The target is a peptidylprolyl isomerase from Clupeocephala, a large group of bony fishes, and the sequence used may represent a single domain. Its binding site is a hydrophobic pocket bordered by charged side chains and loops.

Target sequence: MGVEIETITPGDGRTFPKKGQTCVVHYVGSLTDGRKFDSSRDRDKPFRFKIGKQEVIRGWEEGVVQMSVGQRAKLTCSPDYAYGNKGHPGIIPPNATLIFDVELLGLE

Starting nanobody sequence: QVQLQESGGGLVQAGGSLRLSCTTSGRTSRIKVISWFRQAPGEEREFVGAILWNGGSTDYADSVKGRFTISRDNAKNTFYLQMNSLKTEDTAVYYCAASRLYAAYRSDSQDYWGQGTQVTVSS

Predicted complex (target, then binder):
Amino acid sequence: MGVEIETITPGDGRTFPKKGQTCVVHYVGSLTDGRKFDSSRDRDKPFRFKIGKQEVIRGWEEGVVQMSVGQRAKLTCSPDYAYGNKGHPGIIPPNATLIFDVELLGLE
Amino acid sequence: QVQLQESGGGLVQAGGSLRLSCTTSGRTSRIKVISWFRQAPGEEREFVGAILWNGGSTDYADSVKGRFTISRDNAKNTFYLQMNSLKTEDTAVYYCAASRLYAAYRSDSQDYWGQGTQVTVSS
Repeated sequence: MGVEIETITPGDGRTFPKKGQTCVVHYVGSLTDGRKFDSSRDRDKPFRFKIGKQEVIRGWEEGVVQMSVGQRAKLTCSPDYAYGNKGHPGIIPPNATLIFDVELLGLE
Repeated sequence: QVQLQESGGGLVQAGGSLRLSCTTSGRTSRIKVISWFRQAPGEEREFVGAILWNGGSTDYADSVKGRFTISRDNAKNTFYLQMNSLKTEDTAVYYCAASRLYAAYRSDSQDYWGQGTQVTVSS
């Protein structure tokens, strides 16, 4: 599959995102060589998005829906589930596997 | 503090074109993406498109692909939304927005918002 999930901190195991809900997360995004490209923690403000509405890359759409509230996990997203062949020039190389440290803080 | 100011809205016939501008000011050094959103009366605000602050990459909603183009001027403080082949469905208030995150620009939860400019497409 295109996203692998490794739990860092377990969540409540009961409260999972449903399509259309707003997920409230903190995340840090890195390349496989460890270079950080994105961080909601560095801006000191959680990121909010509606799950199931294609507001985020496919790796998050399929990965975060499997996380319960309170869970912190490492999502490893293959290029097909991220930014593919194009990447984002200057930021994310073509065909990059992306690693996200994601903490699901809550649902709204 | 970042301030965004849209301009260029107005009334246009279906099939026509219009160019919107977003002028940025303030402490822009942490801005990573400039996005355009729109909101029709009674509807949720929806993503239209985005451009990296450096101008190197763009992304568009399926509903506007091939018709809308986002660009940045040489002075680096104004971003444009060129809207071609306009349809009555494109009638909305158009907002520019700024994100301090590369992965977050499609979300309605942007760091900074402009006040919006009205675009009305008549048949």

Residues are numbered sequentially along each chain, without an antibody numbering scheme. On the target, Tyr27, Phe47, Val56, Ile57, Trp60 and Phe100 line the pocket, while Asp38, Arg43, Lys45, Arg48, Glu55 and the loop carrying His88 and Ile91 surround it. The starting nanobody met this surface mainly through its third binding loop, CDR3. Each variant was made from the best design so far, the current lead, and compared with it. All structures and binding effects here were computed, and none was measured in an experiment.

## Variant 1: R30Y/D111W

Binder Arg30, in CDR1, grazed target Asp42 and Arg43, while Asp111, in CDR3, formed salt bridges with target Arg43 and Lys45. When the binder carried R30Y/D111W, its predicted affinity held about steady, and the starting design remained the lead. The pose changed, however: Trp111 lay against target His88 and Pro89, and Tyr30 had no lasting partner. The tie therefore said little about the value of the salt bridges in the original pose.

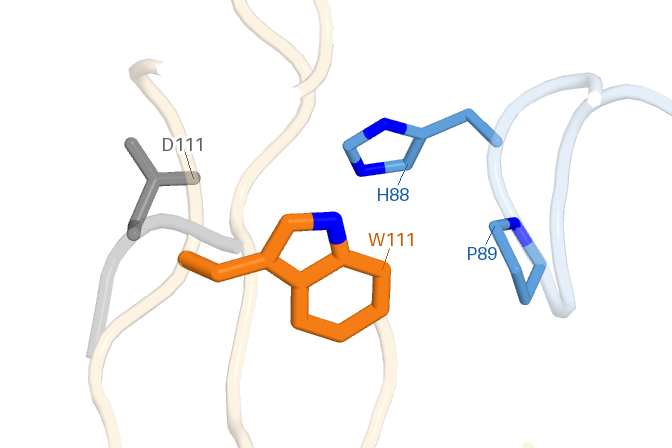
D111W near target His88 and Pro89, with the old binder laid onto the new pose, the old side chain gray, the new one orange and target residues blue. Only one of the repeated predictions is pictured each time, with dashes for its possible hydrogen bonds; the discussion ignores those that don't recur across predictions.

## Variant 2: R100Y/L101D

In CDR3, Arg100 rested against target Arg43 despite their like charges, and Leu101 nestled among target Tyr27, Asp38, Ser39, Ser40, Arg43 and Phe47. The predicted outcome of R100Y/L101D was a large loss of binding. No reliable pose emerged. Burying a carboxylate beside target Asp38 was plausibly costly, although the two mutations were not separated.

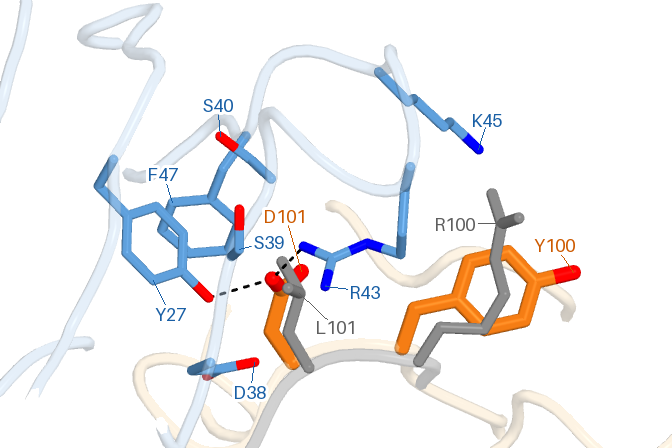
R100Y/L101D with target Tyr27, Asp38, Arg43 and Phe47.

## Variant 3: D108G

Asp108 in CDR3 only brushed target Glu55. Adding D108G made modelled binding tighter, and this variant became the current lead. Gly108 remained just as peripheral, so the contacts did not explain the gain. Removing a negative charge near a glutamate may have helped, as may glycine's greater backbone freedom.

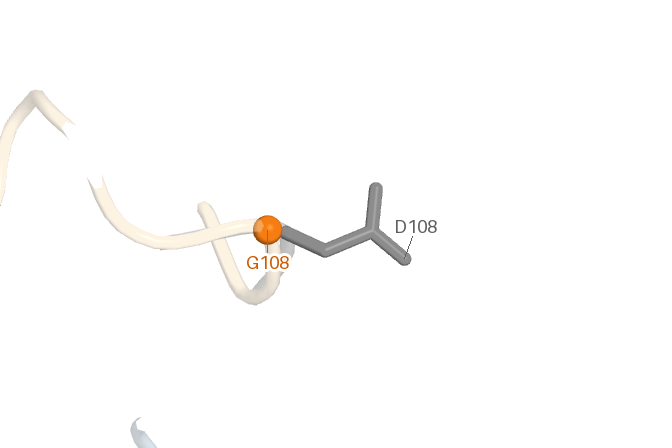
D108G, with no target residue near enough to be drawn.

## Variant 4: S107N

Ser107 in CDR3 sat against target Phe47 and hydrogen-bonded to the backbone of target Arg48. With S107N in place, predicted binding fell sharply. The binder could no longer be placed with confidence. Asparagine can also form hydrogen bonds, but its larger amide probably did not fit so close to the target strand.

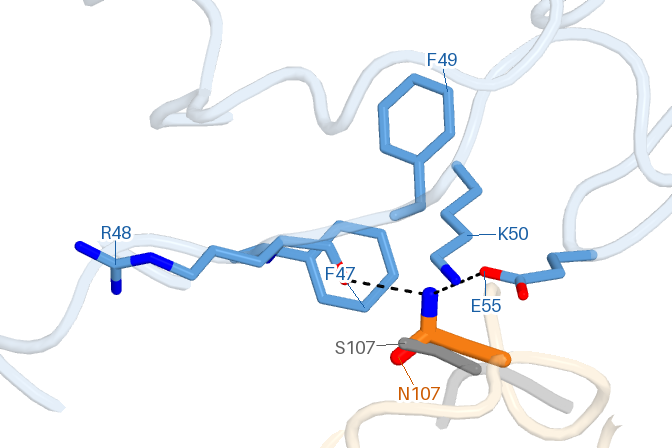
S107N beside target Phe47, Arg48 and Glu55.

## Variant 5: Y105V/S107T

Tyr105 in CDR3 leaned on target His88 and hydrogen-bonded to it, while binder Ser107 held target Phe47 and Arg48. The Y105V/S107T variant lost affinity in the prediction. Val105 made no stable contact, and Thr107 touched target Phe47 and Glu55 without serine's hydrogen bond. New contacts elsewhere, including a salt bridge from binder Lys32 to target Asp38, apparently did not make up the difference. Either mutation could have been responsible.

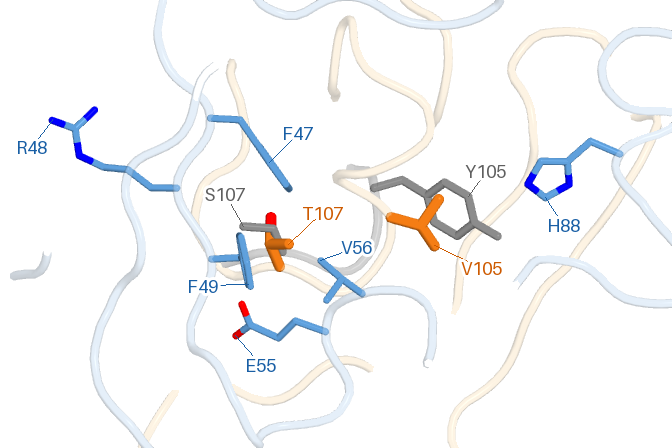
Y105V/S107T with target Phe47, Arg48, Glu55 and His88.

## Variant 6: A104W

Ala104 in CDR3 touched only target Phe47. When the binder carried A104W, its computed affinity dropped steeply. Yet Trp104 reached into the pocket, meeting target Val56, Ile57, Trp60 and Phe100 and hydrogen-bonding to Tyr27. Meanwhile, binder Leu101 lost target Ser39 and Ser40, and binder Ser107 lost its hydrogen bond. The large ring probably filled the pocket at the price of unseating its neighbours.

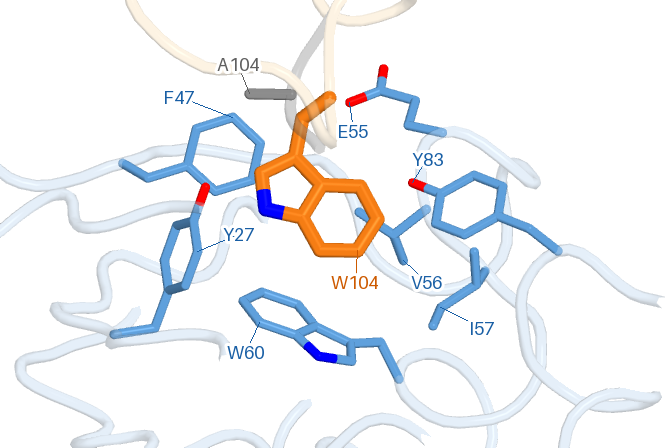
A104W among target Tyr27, Phe47, Val56, Ile57 and Trp60.

## Variant 7: S107E/D111S

Binder Ser107 bonded to the backbone of target Arg48, and binder Asp111 paired with target Arg43. The modelled outcome of S107E/D111S was a severe loss of binding. There was no dependable pose to inspect. Glutamate may have been too long, and unwelcome near target Glu55, while serine at 111 could not keep a salt bridge.

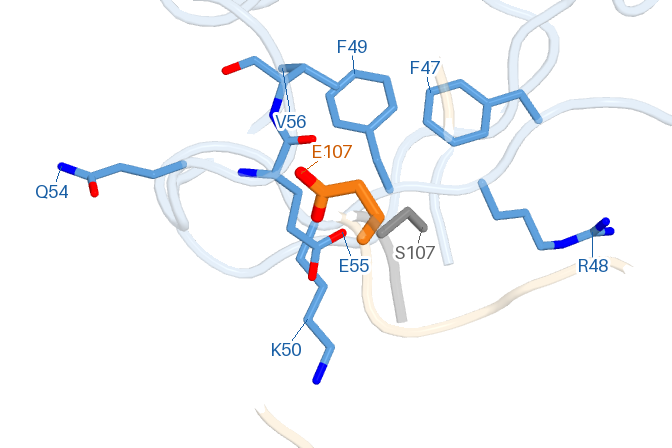
S107E laid onto the earlier design's pose, near target Phe47, Arg48 and Glu55.

## Variant 8: L52M/Y102R

Leu52 in CDR2 skimmed target Pro89 and Ile91. Tyr102 in CDR3 also met Ile91 and bonded through its backbone to target Asp38. Adding L52M/Y102R made predicted binding much weaker. Met52 contacted target His88 and Ile91, and Arg102 kept tyrosine's partners while adding a hydrogen bond to the backbone of target Phe37. These contacts did not explain the loss, though binder Leu101 slipped off target Ser39 and Ser40, suggesting a disturbed loop.

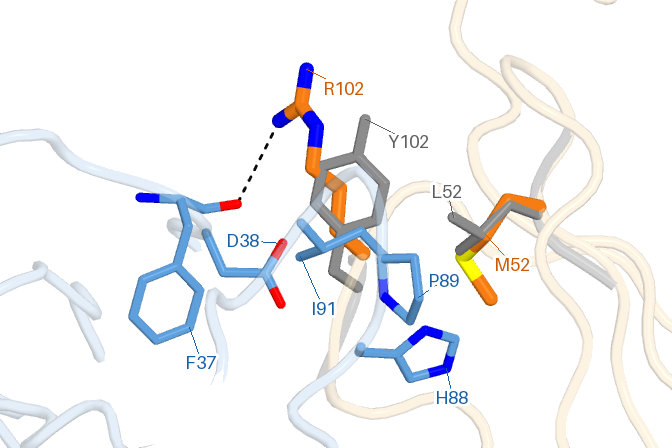
L52M/Y102R with target Phe37, Asp38, His88 and Ile91.

## Variant 9: L101F

Binder Leu101 occupied the niche between target Tyr27, Phe47, Arg43 and residues 38 to 40. With L101F in place, computed binding fell a long way. No trustworthy pose was found. Because phenylalanine is also hydrophobic, this single mutation suggested that the niche selected for size and shape as well.

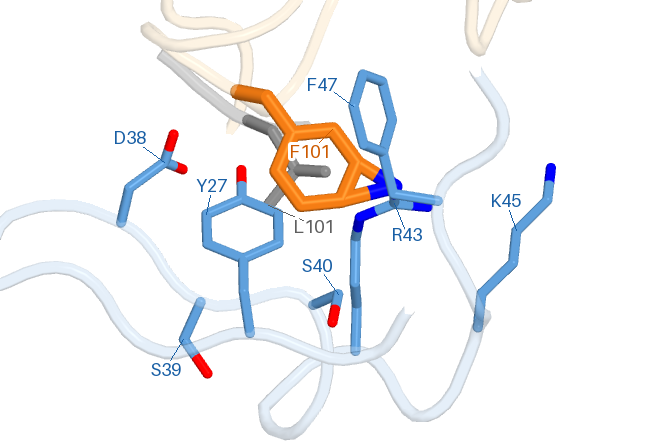
L101F among target Tyr27, Asp38, Arg43 and Phe47.

## Variant 10: A103M/S109D

In CDR3, Ala103 touched target Tyr27 and bonded through its backbone to target Asp38, while Ser109 lay against target Arg48. The A103M/S109D variant gained predicted affinity and became the current lead, retaining D108G.

Met103 kept alanine's contacts and extended to target Ile57, Trp60 and Phe100. Asp109 formed a salt bridge with target Arg43, touched Phe47 and Arg48, and took over the hydrogen bond to the Arg48 backbone from binder Ser107. A flexible hydrophobic chain in the pocket and an acid at its basic rim both made chemical sense, but neither could be credited alone.

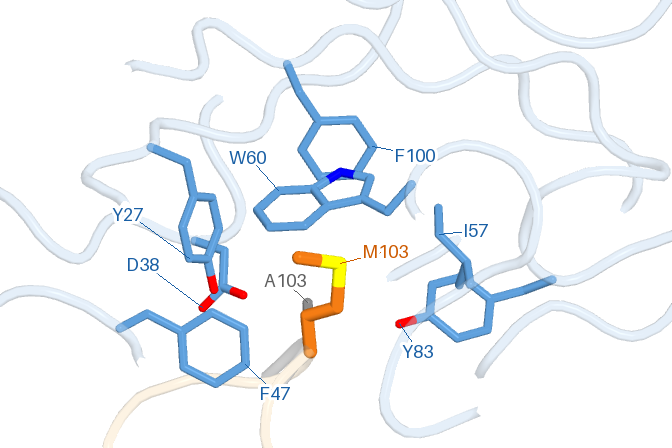
A103M with target Tyr27, Ile57, Trp60 and Phe100.

## Variant 11: R30Q/L52Y

In the new lead, binder Arg30 hydrogen-bonded to the backbone of target Asp42, and binder Leu52 rested on target Ile91. When the binder carried R30Q/L52Y, its expected affinity fell heavily. The pose was uncertain, leaving open whether the cost came from losing arginine's reach or from placing a tyrosine against the target loop.

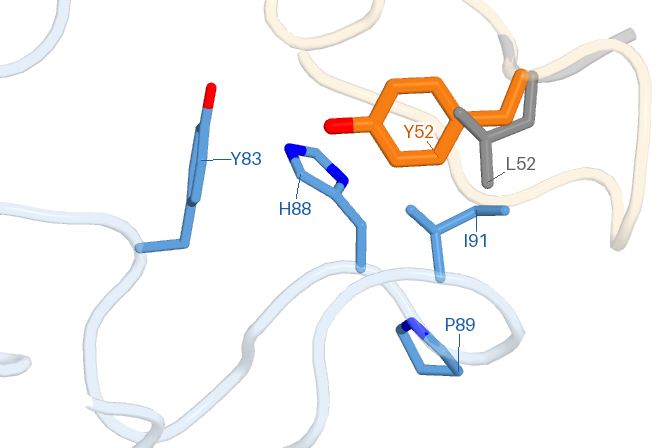
L52Y laid onto the earlier design's pose, near target Tyr83, His88, Pro89 and Ile91.

## Variant 12: N54L/R106Q

Asn54 in CDR2 had no regular target partner, whereas Arg106 in CDR3 lay against target Glu55. The predicted outcome of N54L/R106Q was a loss of binding. Leu54 also found no partner, and Gln106 only grazed target Gln54 and Glu55. Binder Ser57 let go of target His88, although binder Met103 gained target Phe47 and Val56. Losing a positive charge near Glu55, or shifting CDR2, could have accounted for the decline.

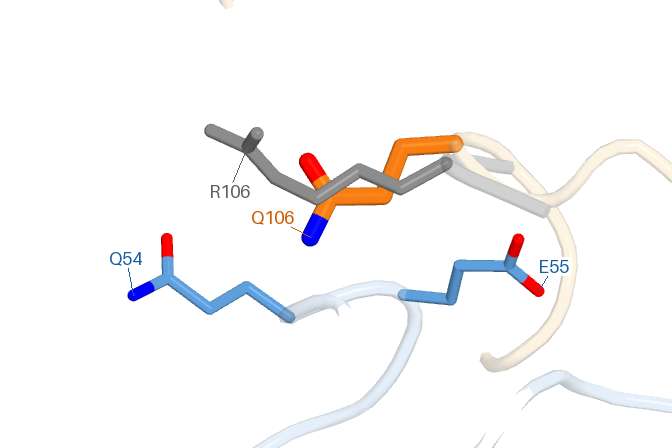
R106Q beside target Gln54 and Glu55.

## Variant 13: L101H/D111Y

Binder Leu101 still filled its niche beside target Arg43, with which binder Asp111 formed a salt bridge. Adding L101H/D111Y made modelled binding far weaker. The complex had no well-defined arrangement. A polar ring probably replaced leucine poorly, and removing the acid may have added to the cost.

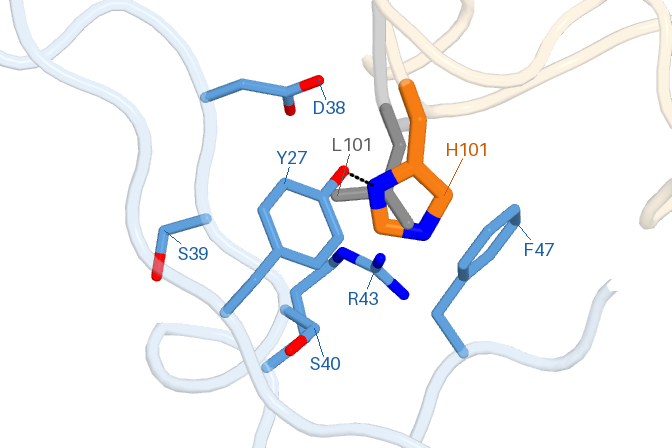
L101H with target Tyr27, Asp38, Arg43 and Phe47.

## Variant 14: S107R/D111Y

In this lead, binder Ser107 touched target Phe47 and Glu55, and binder Asp111 paired with target Arg43. With S107R/D111Y in place, predicted binding fell greatly. No convincing pose remained. Arginine might have complemented Glu55 in charge, but its bulk, the loss of the acid at 111, or both probably mattered more.

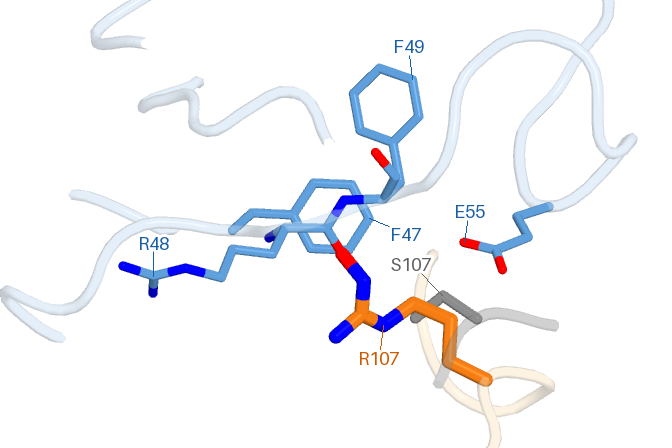
S107R near target Phe47, Arg48, Phe49 and Glu55.

## Variant 15: T58N/M103Y

Thr58 in CDR2 made glancing contact with target His88, while binder Met103 reached target Tyr27, Ile57, Trp60 and Phe100. The T58N/M103Y variant lost much of its computed affinity. Its placement on the target was unresolved. A rigid tyrosine may have been unable to follow methionine's path into the pocket, though a cost from T58N could not be excluded.

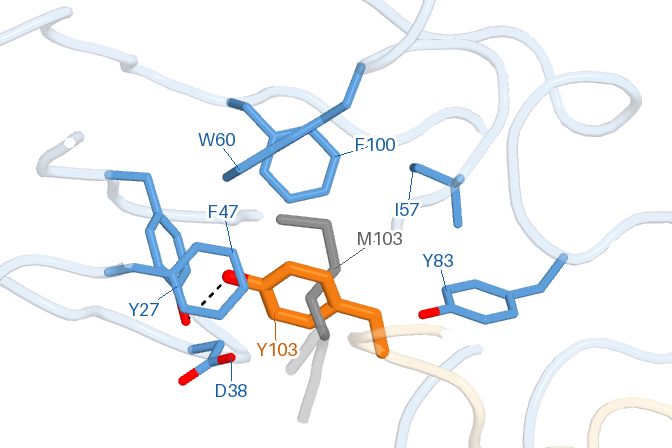
M103Y among target Tyr27, Ile57, Trp60 and Phe100.

## Variant 16: S107V

Binder Ser107 lay against target Phe47 and Glu55. When the binder carried S107V, its predicted affinity dropped sharply. The nanobody adopted another pose, in which Val107 had no persistent target contact. Even this modest branched side chain, lacking a hydroxyl, appeared unsuited to serine's place.

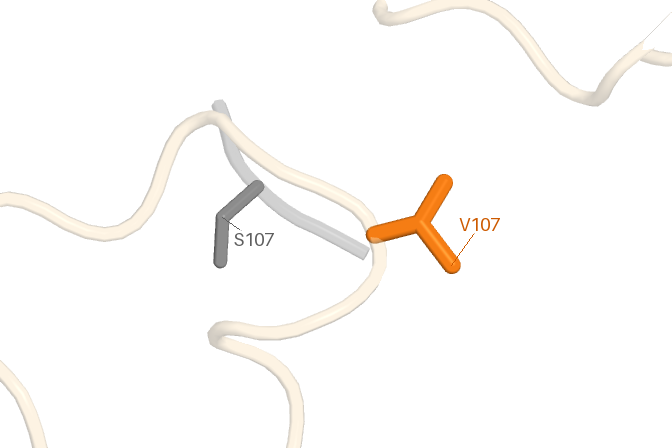
S107V with the old binder laid onto the new pose and no target residue close enough to be drawn.

## Variant 17: L101V/D111R

Binder Leu101 and Asp111 both met target Arg43, the first from its niche and the second through a salt bridge. The computed outcome of L101V/D111R was a major loss of binding. No pose could be assigned reliably. Valine may have underfilled the niche, while arginine at 111 could have turned attraction into repulsion.

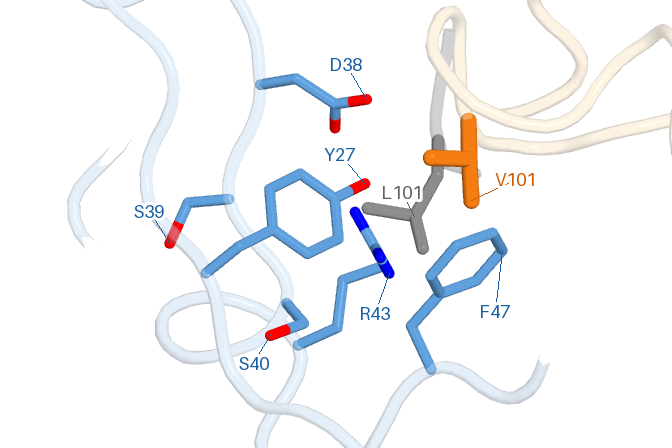
L101V with target Tyr27, Asp38, Arg43 and Phe47.

## Variant 18: L52W/D109W

Binder Leu52 touched target Ile91, and binder Asp109 engaged target Arg43, Phe47 and Arg48. Adding L52W/D109W made predicted binding tighter, and this variant became the current lead.

Trp52 spread across target His88, Ile91 and Ile92, and Trp109 covered target Thr22, Arg48 and Phe49. Binder Met103 added target Phe47 and Val56, and binder Ser107 regained its bond to the Arg48 backbone. Broader packing apparently outweighed losing the Asp109 salt bridge and the hydrogen bond from binder Tyr105 to target His88. The share of each tryptophan was unknown.

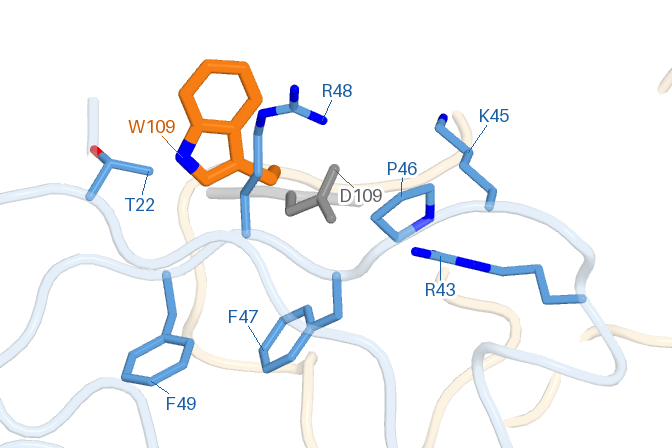
D109W near target Thr22, Arg43, Arg48 and Phe49.

## Variant 19: L101F

In the lead bearing both new tryptophans, Leu101 still contacted target Tyr27, Asp38, Ser39, Ser40, Arg43 and Phe47. With L101F in place, modelled binding fell steeply. Phe101 kept only target Ser39, Ser40 and Arg43. Binder Asp111 lost its salt bridge to Arg43, and binder Lys32 brought a like charge near that arginine. The ring seemed unable to sit where leucine had, consistent with variant 9.

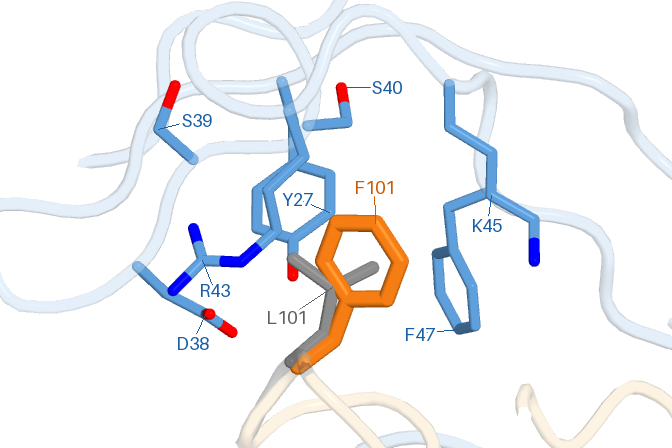
L101F beside target Tyr27, Ser39, Ser40, Arg43 and Phe47.

## The best design and what the target favored

The best design was variant 18, which differed from the start by L52W/A103M/D108G/S109W. It was predicted to bind far better than the starting nanobody, with a confidently modelled interface.

Final sequence: QVQLQESGGGLVQAGGSLRLSCTTSGRTSRIKVISWFRQAPGEEREFVGAIWWNGGSTDYADSVKGRFTISRDNAKNTFYLQMNSLKTEDTAVYYCAASRLYMAYRSGWQDYWGQGTQVTVSS

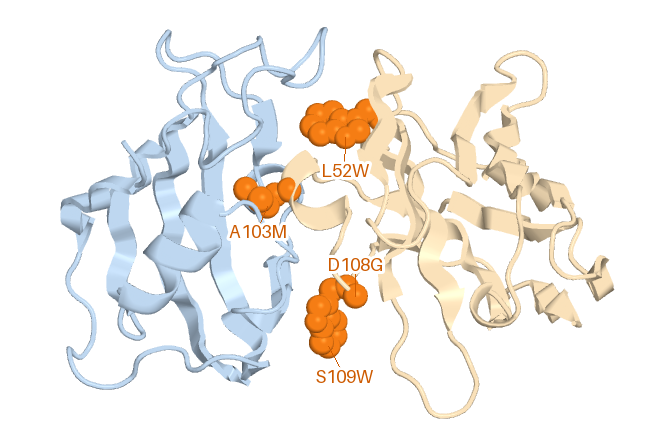
The whole final complex, with the target pale blue, the binder pale orange and the side chains that differ from the start as orange spheres.

The predictions favored an interface carried by CDR3. At its centre, binder Leu101 fitted the niche beside target Tyr27 and Phe47, and the backbones of binder Tyr102 and Met103 bonded to target Asp38. The preferred way into the pocket was a flexible hydrophobic side chain at 103, with a small alanine at 104. Position 107 did best with serine, whose small hydroxyl group could reach the target's Arg48 backbone, and glycine was preferred to aspartate at 108.

Around the rim, the predictions favored tryptophans at binder positions 52 and 109, tested together, against the target's His88 loop and Arg48 strand. The best design also kept Arg106 beside target Glu55 and Asp111 paired with target Arg43 and Lys45, although neither was mutated alone.

They disfavored every variant that replaced binder Leu101 or enlarged Ser107, as well as those with a large aromatic ring at 103 or 104. For this target, added contacts appeared to help only when the rest of CDR3 stayed seated.